Designing a nanobody against an archease domain protein

The starting design was a nanobody (VHH) of 114 residues, and the modelling found no settled way for it to sit on its target, an archease domain-containing protein from Nitrososphaerota. All structures and binding outcomes described here were estimated by computation, and none was measured.

Target sequence: MRLSYRILDHATDAIVEVRAGSLDEAFTAAGRAVAEITLDTGSVKEIEEREITASGEDLHYLLFNWLEEVIYQIITGGFAISRISAKISGDKRTVRASTFGEPIDLERHGFHVEIKAPTFHEMEIDESDGVRLRFLLDL

Starting design: DVQLQESGGGLVQAGGSLRLSCAASGSIDDFLSTGWWRQAPGKEREFVARIVYNEPPELADSVKGRFTISIDSAENTLALQMNRLKPEDTAVYYCFAYEHGKYWGQGTQVTVSS

Predicted structure:
């Protein structure tokens, strides 16, 4: 599994790329990117376990809705995530995940940037040789 | 939704072994996570062991090397093998599962006498 992300010029977007052996691993890594872009996950203690569920009519909508739910749990839910474990349904229309972490402590976790939303712009999902994801996050 | 039932608790001398079992109403292989927590009198419930989907088993530091967690897919049960038991392991042991929400068993008492 390989995850990379970078902030684009003028800090308008972040681009995320994932290569993984399965959709489960790919969505896990995508959610991890959201958490790592938002705050310092290395300082997060795994005190509490929570769940995220998302659905979509196809994989593009599923990925979009998954990313929105991860952003929501952090920003609105006030939950700093250190670890994610995602499971995609057999029909590829639902993702369920355990998230591990604690309530956000801004001094300890070091808030980086608030992600406003994922986008469909230039979203790529390729399952022909393992799984490759590419997507943009609006900052 | 998911029903969990623990068994295998009891009284054992220090240094002895017990094996806890948790029967589940849903397919245990499909759970997001499942495991064991324990609560001693006057203390908060504490993590013992868990199996998270697609990850190796995880154990609390206090039980590493003594306890083993496993899933028996054929029997649809979660097990906790507890070896080299200490009086400090005395507690009610709870099975848990995450499957569209968090579910707990009723608990089983483990008492380790010195």
């Amino acid at each position: 599994m390989r995850l990379s992300y970078r902030i684009l010029d003028h800090a308008t977007d972040a681009i995320v790329e994932v290569r993984a052996g399965s959709l489960d691993e790919a969505f896990t890594a995508a959610g991890r990117a959201v958490a790592e872009i938002t705050l310092d996950t290395g300082s997060v203690k795994e005190i509490e376990e929570r769940e995220i569920t998302a659905s979509g009519e196809d994989l593009h909508y599923l990925l979009f809705n998954w990313l929105e739910e991860v952003i929501y749990q952090i920003i609105t839910g006030g939950f700093a995530i250190s670890r994610i474990s995602a499971k995609i349904s057999g029909d590829k229309r639902t993702v369920r995940a355990s998230t591990f972490g604690e309530p956000i402590d801004l001094e300890r976790h070091g808030f980086h940037v608030e992600i406003k939303a994922p986008t469909f712009h230039e979203m790529e999902i390729d399952e022909s040789d393992g799984v490759r994801l590419r997507f943009l996050l609006d900052l | 939704d998911v029903q969990l039932q623990e068994s295998g608790g009891g009284l054992v001398q220090a240094g002895g072994s017990l094996r806890l079992s948790c029967a589940a109403s849903g397919s245990i292989d499909d759970f997001l996570s499942t495991g064991w927590w324990r609560q001693a009198p006057g203390k908060e419930r504490e993590f013992v062991a868990r199996i998270v989907y697609n990850e190796p088993p995880e154990l609390a530091d206090s039980v590493k090397g003594r306890f083993t967690i496993s899933i028996d897919s054929a029997e649809n049960t979660l097990a906790l093998q507890m070896n080299r038991l200490k009086p400090e392991d005395t507690a009610v042991y709870y099975c848990f599962a995450y499957e569209h929400g968090k579910y707990w068993g009723q608990g089983t008492q483990v008492t380790v006498s010195s």

Residues are numbered sequentially along each chain, not by an antibody scheme. Each trial mutated the best nanobody so far, called the template, and was compared with it.

1. The first trial changed Arg50 to Glu in the binder's CDR2 and Tyr98 to Gly in its CDR3. With the template's pose uncertain, neither old residue had a known partner. Versus the template, the double mutant was predicted to be the weaker binder, and it was set aside. It found no definite pose either, so contacts could not explain the result. The charge reversal, the loss of the aromatic ring, or both may have been responsible.

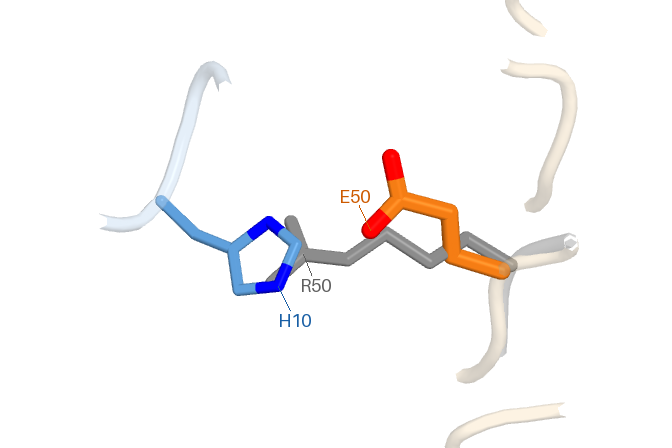
Arg50 to Glu near target His10, with the old binder laid onto the new pose, the old side chain in gray, the new one in orange and the target residue in blue. Dashes in these pictures mark polar contacts in a single prediction; the description keeps to bonds found in a majority of the models.

2. The mutation Arg50 to Asp, made alone, reversed the charge at the same CDR2 position, whose partners were still unknown. As far as predicted binding went, it was detrimental, and the starting design remained the template. Again no reliable pose emerged. This single mutation did suggest that an acidic side chain suited binder position 50 less well than arginine.

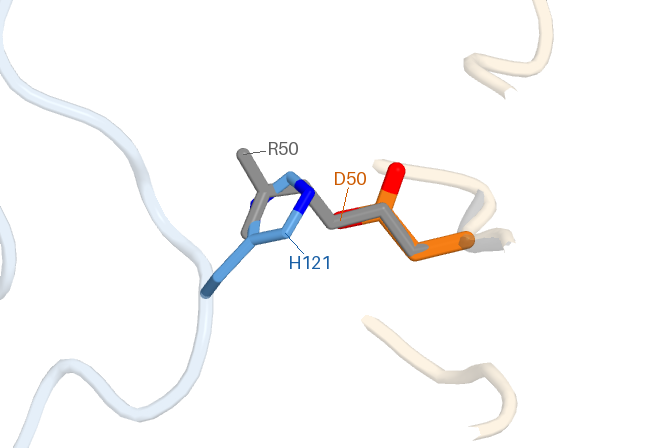
Arg50 to Asp near target His121, with the old binder laid onto the new pose.

3. This trial combined Glu55 to Trp in CDR2 with His100 to Gly in CDR3, neither old residue having contacts that could be assigned. Swapping in the pair was expected to leave the nanobody a stronger binder, and the variant became the template. It now had a defined pose against the target's β-strands. Trp55 lay against target Arg83, Ser85 and Phe100, while binder Gly100 only grazed target Glu51. A broad indole ring can cover both an aromatic neighbour and the hydrocarbon stem of an arginine, which made it a plausible anchor, although removing the histidine may also have helped.

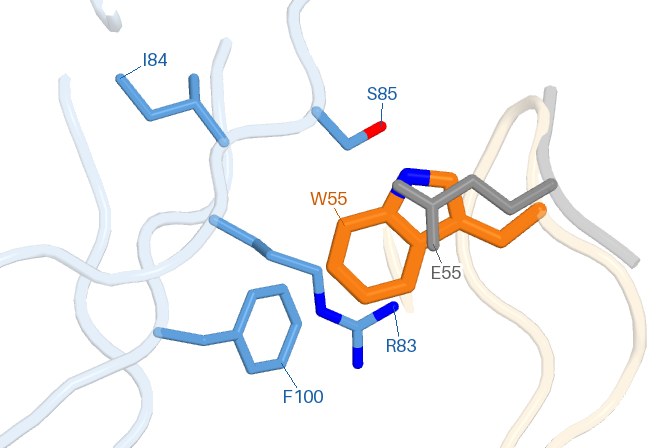
Glu55 to Trp, with target Arg83, Ile84, Ser85 and Phe100.

4. The mutation Gly101 to Tyr put a large ring on a CDR3 residue that had formed a backbone hydrogen bond with target Glu51. With tyrosine installed, the nanobody was modelled as a far inferior binder, so glycine stayed. The variant could no longer be placed reliably on the target. Glycine allows close approach and backbone angles that other residues resist, and the loop probably depended on one or both.

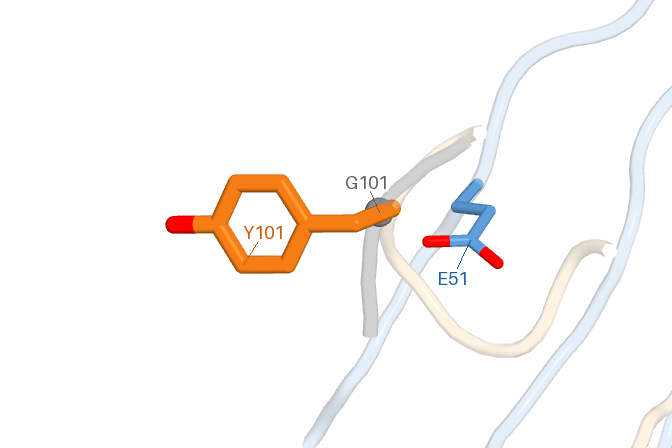
Gly101 to Tyr beside target Glu51, with the variant laid onto the template's pose.

5. Next came Glu58 to Met in CDR2. The glutamate had formed a salt bridge with target Arg83, but had also sat near the like charge of target Glu46. The methionine variant was computed to be much weaker than the template and was dropped. Its pose was unresolved. Pairing with target Arg83 was apparently worth more than any relief from repulsion that a neutral side chain offered.

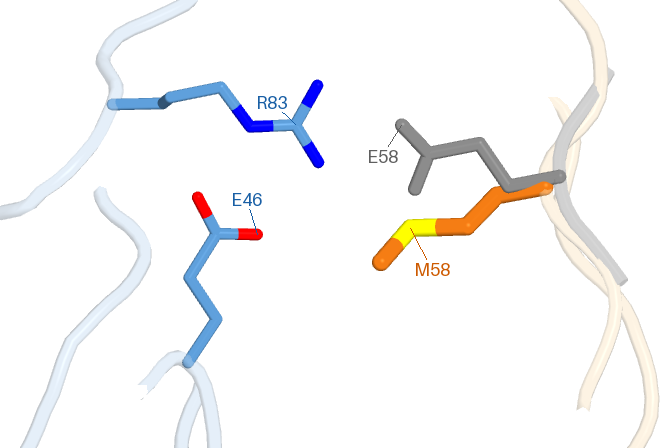
Glu58 to Met with target Glu46 and Arg83, the variant being overlaid on the template's pose.

6. Two CDR2 mutations were made together, Arg50 to Met and Trp55 to Met. Binder Arg50 had made a salt bridge with target Glu46 and rested on target Phe100, though close to the positive charge of target Arg83. Trp55 had covered target Arg83, Ser85 and Phe100. For predicted binding, the pair was highly detrimental, and the template was kept. No dependable pose remained. Methionine supplies neither a charge nor a flat ring, so either loss could have mattered, and this trial could not separate them.

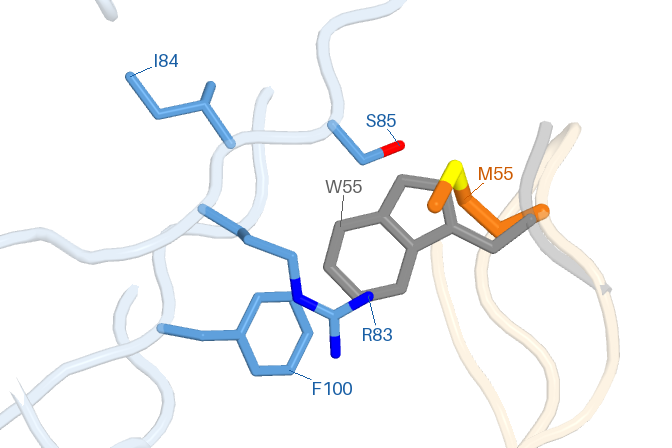
Trp55 to Met among target Arg83, Ile84, Ser85 and Phe100, with the variant laid onto the template's pose.

7. This trial paired Asp30 to Glu in CDR1 with Gly100 to Leu in CDR3. Asp30 had only brushed target Lys87 and Arg96, and Gly100 had scarcely reached target Glu51. Swapping in the larger residues was predicted to leave a weaker binder, and neither was kept. Yet Glu30 made a backbone hydrogen bond to target Arg96, Leu100 made one to target Glu51, and binder Tyr98 gained packing against the target's Arg50. These contacts did not explain the decline, a reminder that added contacts need not improve a design.

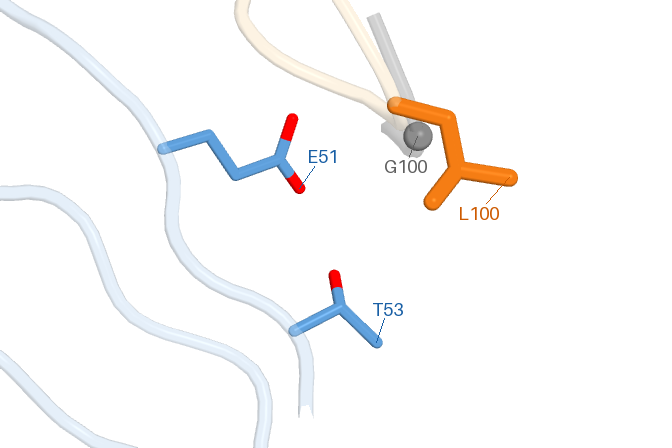
Gly100 to Leu, with target Glu51 and Thr53.

8. The mutation Tyr98 to Arg replaced a CDR3 residue that had lain across target Glu49 and Glu51 and hydrogen-bonded to the backbone of Glu49. With arginine installed, the nanobody was modelled as a superior binder and became the template. Arg98 kept the packing and the hydrogen bond and added salt bridges to the same glutamates. A flexible side chain may have fitted here better than the rigid ring. The complementary charge may have contributed too, though the trial did not show that it was required.

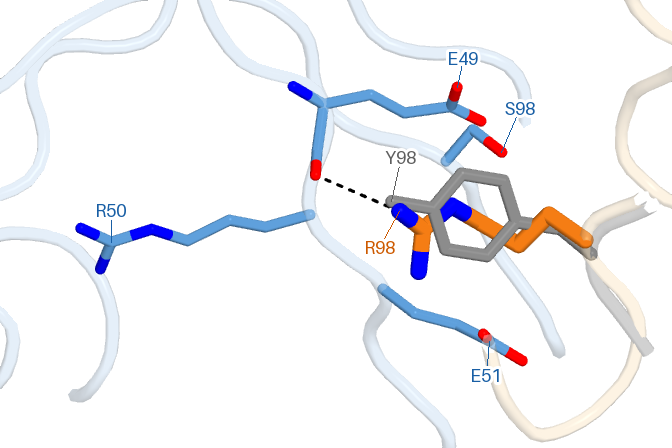
Tyr98 to Arg, with target Glu49, Arg50, Glu51 and Ser98.

9. In CDR1, Leu32 to Gly removed a side chain that had nestled against target Glu51, Arg96 and Ala97. Versus the template, the variant was predicted to be by far the weaker binder, and leucine was retained. The modelling no longer settled on a pose. Leucine probably filled a space among those target residues, which glycine would have left empty while also loosening the loop.

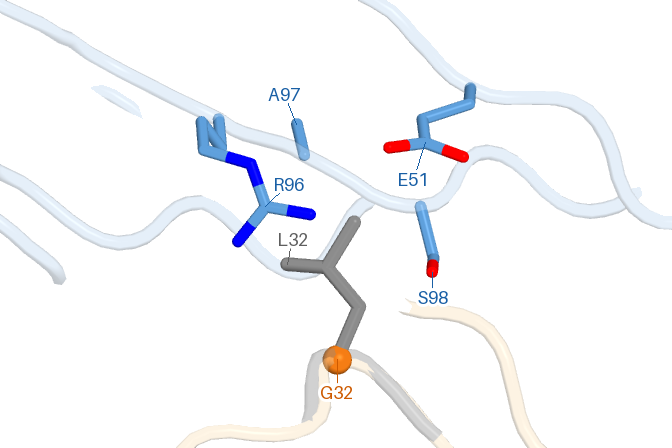
Leu32 to Gly near target Glu51, Arg96, Ala97 and Ser98, with the variant laid onto the template's pose.

10. The next mutation was Tyr53 to Thr in CDR2. The tyrosine had hydrogen-bonded to target Asp24, packed against target Asp24, Ala86 and Lys87, and made a backbone hydrogen bond to target Ser85. As far as computed binding went, the change was severely detrimental and was not carried forward. The variant had no clear placement. Threonine also carries a hydroxyl, but it was probably too short to reach the aspartate or cover the same surface as the ring.

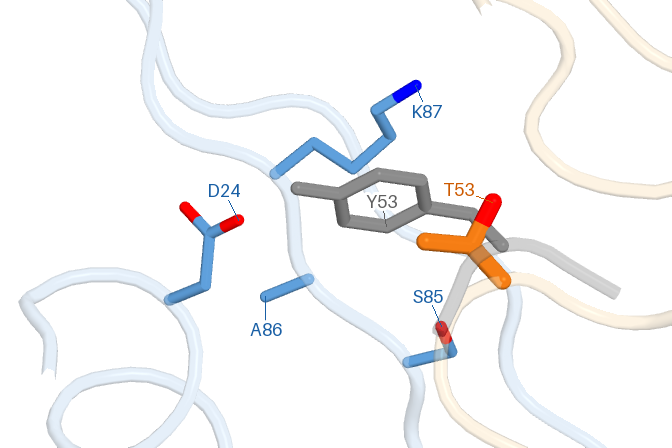
Tyr53 to Thr, with target Asp24, Ser85, Ala86 and Lys87.

11. The mutation Phe96 to Tyr added a hydroxyl to a ring at the base of CDR3 that had made only glancing contact with target Glu49. Swapping in tyrosine was expected to give a stronger binder, and this variant became the template. Tyr96 still touched target Glu49 only lightly, so the contacts did not account for the gain. A more polar ring edge may simply have been a better neighbour for a carboxylate.

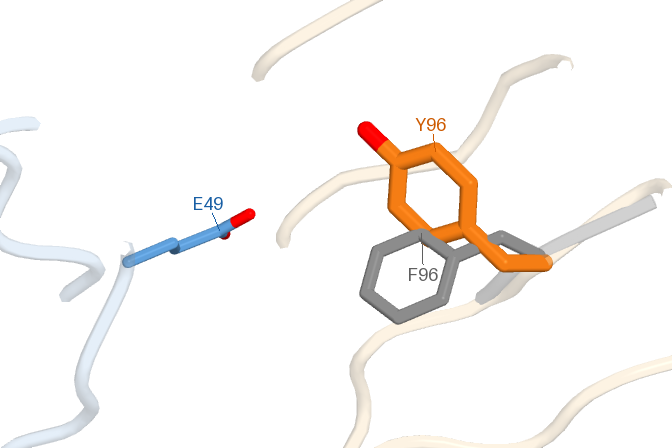
Phe96 to Tyr, with target Glu49.

12. The mutation Leu32 to Ile exchanged the CDR1 residue lying against target Glu51, Arg96 and Ala97 for its isomer. With isoleucine installed, the nanobody was predicted to be a greatly inferior binder, and the template stood. The pose became uncertain, as it had with glycine. Isoleucine matches leucine in size but branches nearer the backbone, so this position appeared to need leucine's shape as well as its hydrophobic bulk.

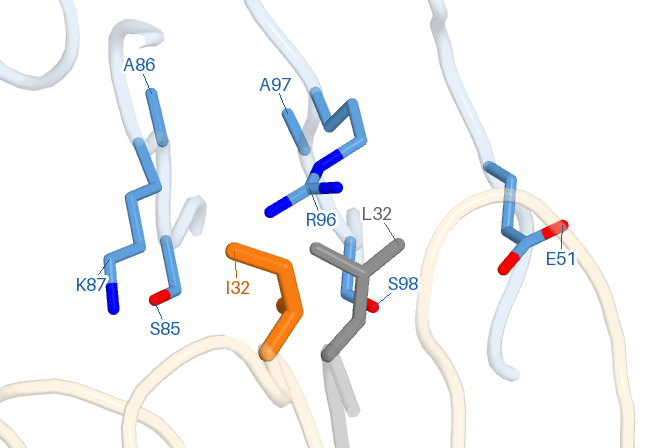
Leu32 to Ile, with target residues including Glu51, Lys87, Arg96 and Ala97.

13. The mutation Asp30 to Asn removed the charge from a CDR1 residue at the fringe of target Lys87 and Arg96. Versus the template, the variant was predicted to be about as good a binder, and the template was left unchanged. Asn30 made a backbone hydrogen bond to target Arg96. The negative charge seemed to matter little despite its basic neighbours, perhaps because the side chain hardly engaged them.

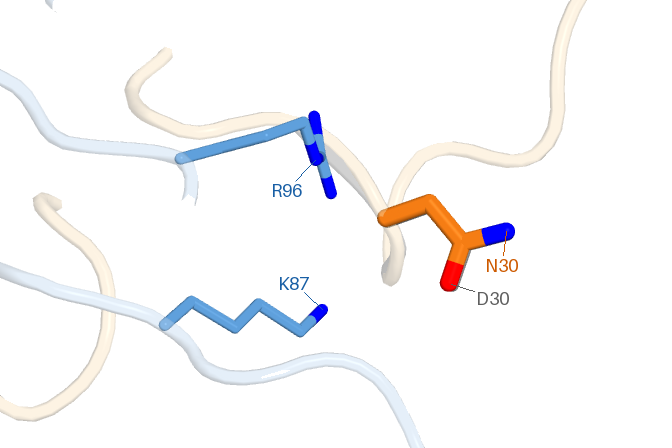
Asp30 to Asn, with target Lys87 and Arg96.

14. The mutation Trp55 to Gln replaced the CDR2 ring that had spread over target Arg83, Ser85 and Phe100. For modelled binding it was detrimental, and tryptophan stayed. Gln55 hydrogen-bonded to target Arg83 and to the backbone of target Ile84, but did not reproduce the packing. Polar groups give up bonds to water when they pair at an interface, so the new bonds probably repaid less than the buried ring had. This single mutation supported a role for Trp55 itself in the earlier paired trials.

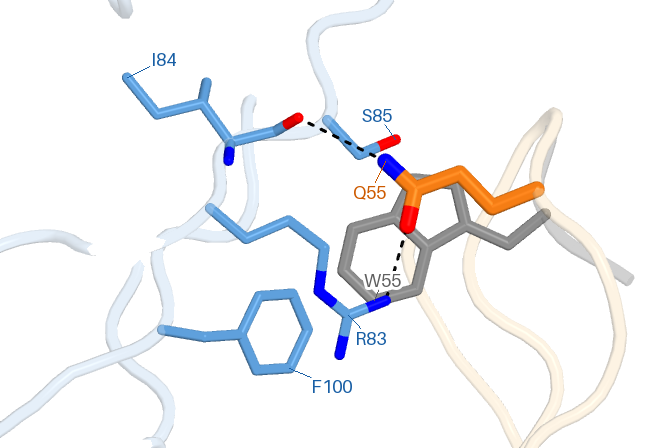
Trp55 to Gln, with target Arg83, Ile84, Ser85 and Phe100.

15. The mutation Val52 to Ala trimmed a CDR2 side chain that had leaned on target Phe100. Swapping in alanine was predicted to leave a much weaker binder, so valine was kept. Ala52 still met target Phe100, but its neighbours' contacts changed. Binder Arg50 lost its salt bridge with target Glu46, and binder Trp55 came off target Phe100 while gaining a hydrogen bond to the backbone of target Ile84. Valine therefore seemed to brace the surrounding side chains in position.

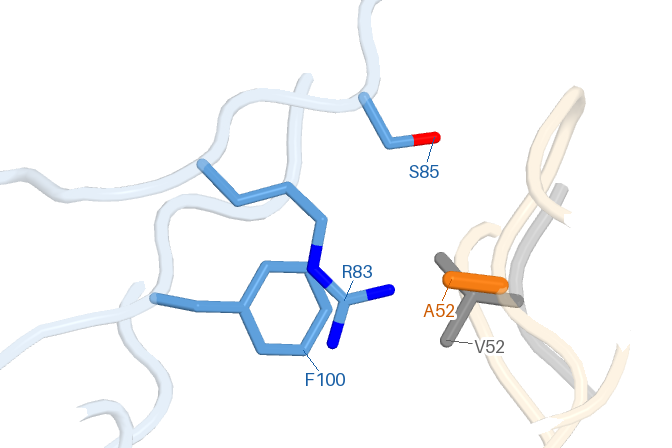
Val52 to Ala, with target Arg83, Ser85 and Phe100.

16. The mutation Arg98 to Leu replaced the CDR3 residue that had packed and formed salt bridges with target Glu49 and Glu51 and hydrogen-bonded to the Glu49 backbone. With leucine installed, the nanobody was computed to be a superior binder and became the template. Leu98 gave up the polar bonds but stayed against the glutamates and also reached target Ser98. Binder Tyr96 now packed against target Glu49 and hydrogen-bonded to it, and binder Lys102 bonded to that residue's backbone. Snug packing at position 98 apparently counted for more than charge, with neighbours taking over the polar contacts.

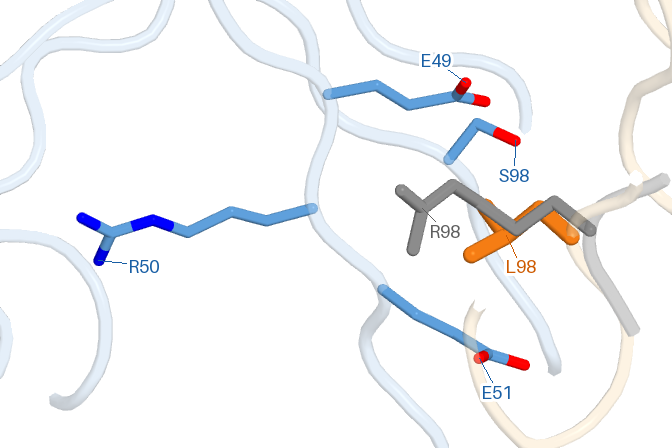
Arg98 to Leu, with target Glu49, Arg50, Glu51 and Ser98.

The best design overall came from trial 16. Relative to the start it carried Glu55 to Trp, Phe96 to Tyr, Tyr98 to Leu and His100 to Gly. It was predicted to bind far better than the starting design, and its interface was modelled with confidence.

Final design: DVQLQESGGGLVQAGGSLRLSCAASGSIDDFLSTGWWRQAPGKEREFVARIVYNWPPELADSVKGRFTISIDSAENTLALQMNRLKPEDTAVYYCYALEGGKYWGQGTQVTVSS

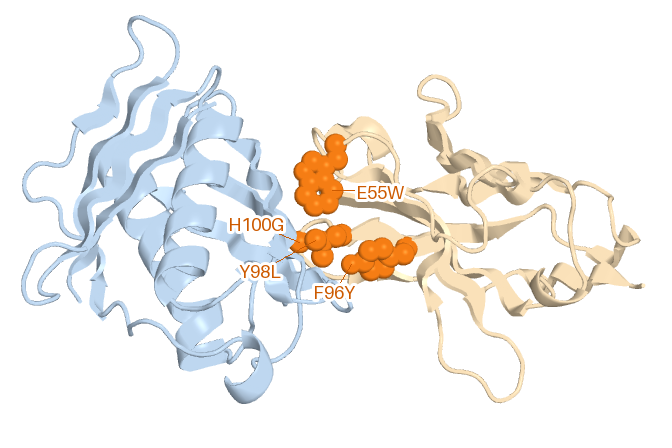
The whole final complex, with the target in pale blue, the binder in pale orange and the side chains that differ from the start as orange spheres.

The predictions favored a binder that covered the target's strands with well-fitted side chains. In CDR2, this meant tryptophan at 55 and valine at 52 against target Phe100, and tyrosine at 53 reaching target Asp24. Binder Arg50 and Glu58 supplied opposite charges for target Glu46 and Arg83, respectively. In CDR1, position 32 called for leucine, whereas position 30 accepted aspartate or asparagine. In CDR3, facing target Glu49 and Glu51, the predictions preferred leucine to arginine and arginine to tyrosine at 98, along with tyrosine at 96 and glycine at 101. Glycine at binder position 100 was carried forward but never tested alone.

The predictions argued against shrinking the binder's packing residues at 32, 52, 53 and 55, moving the branch point at 32, making 50 acidic, removing the charge at 58, or crowding 101. At positions 55 and 98, they favored a side chain that packed well over one that offered extra polar bonds.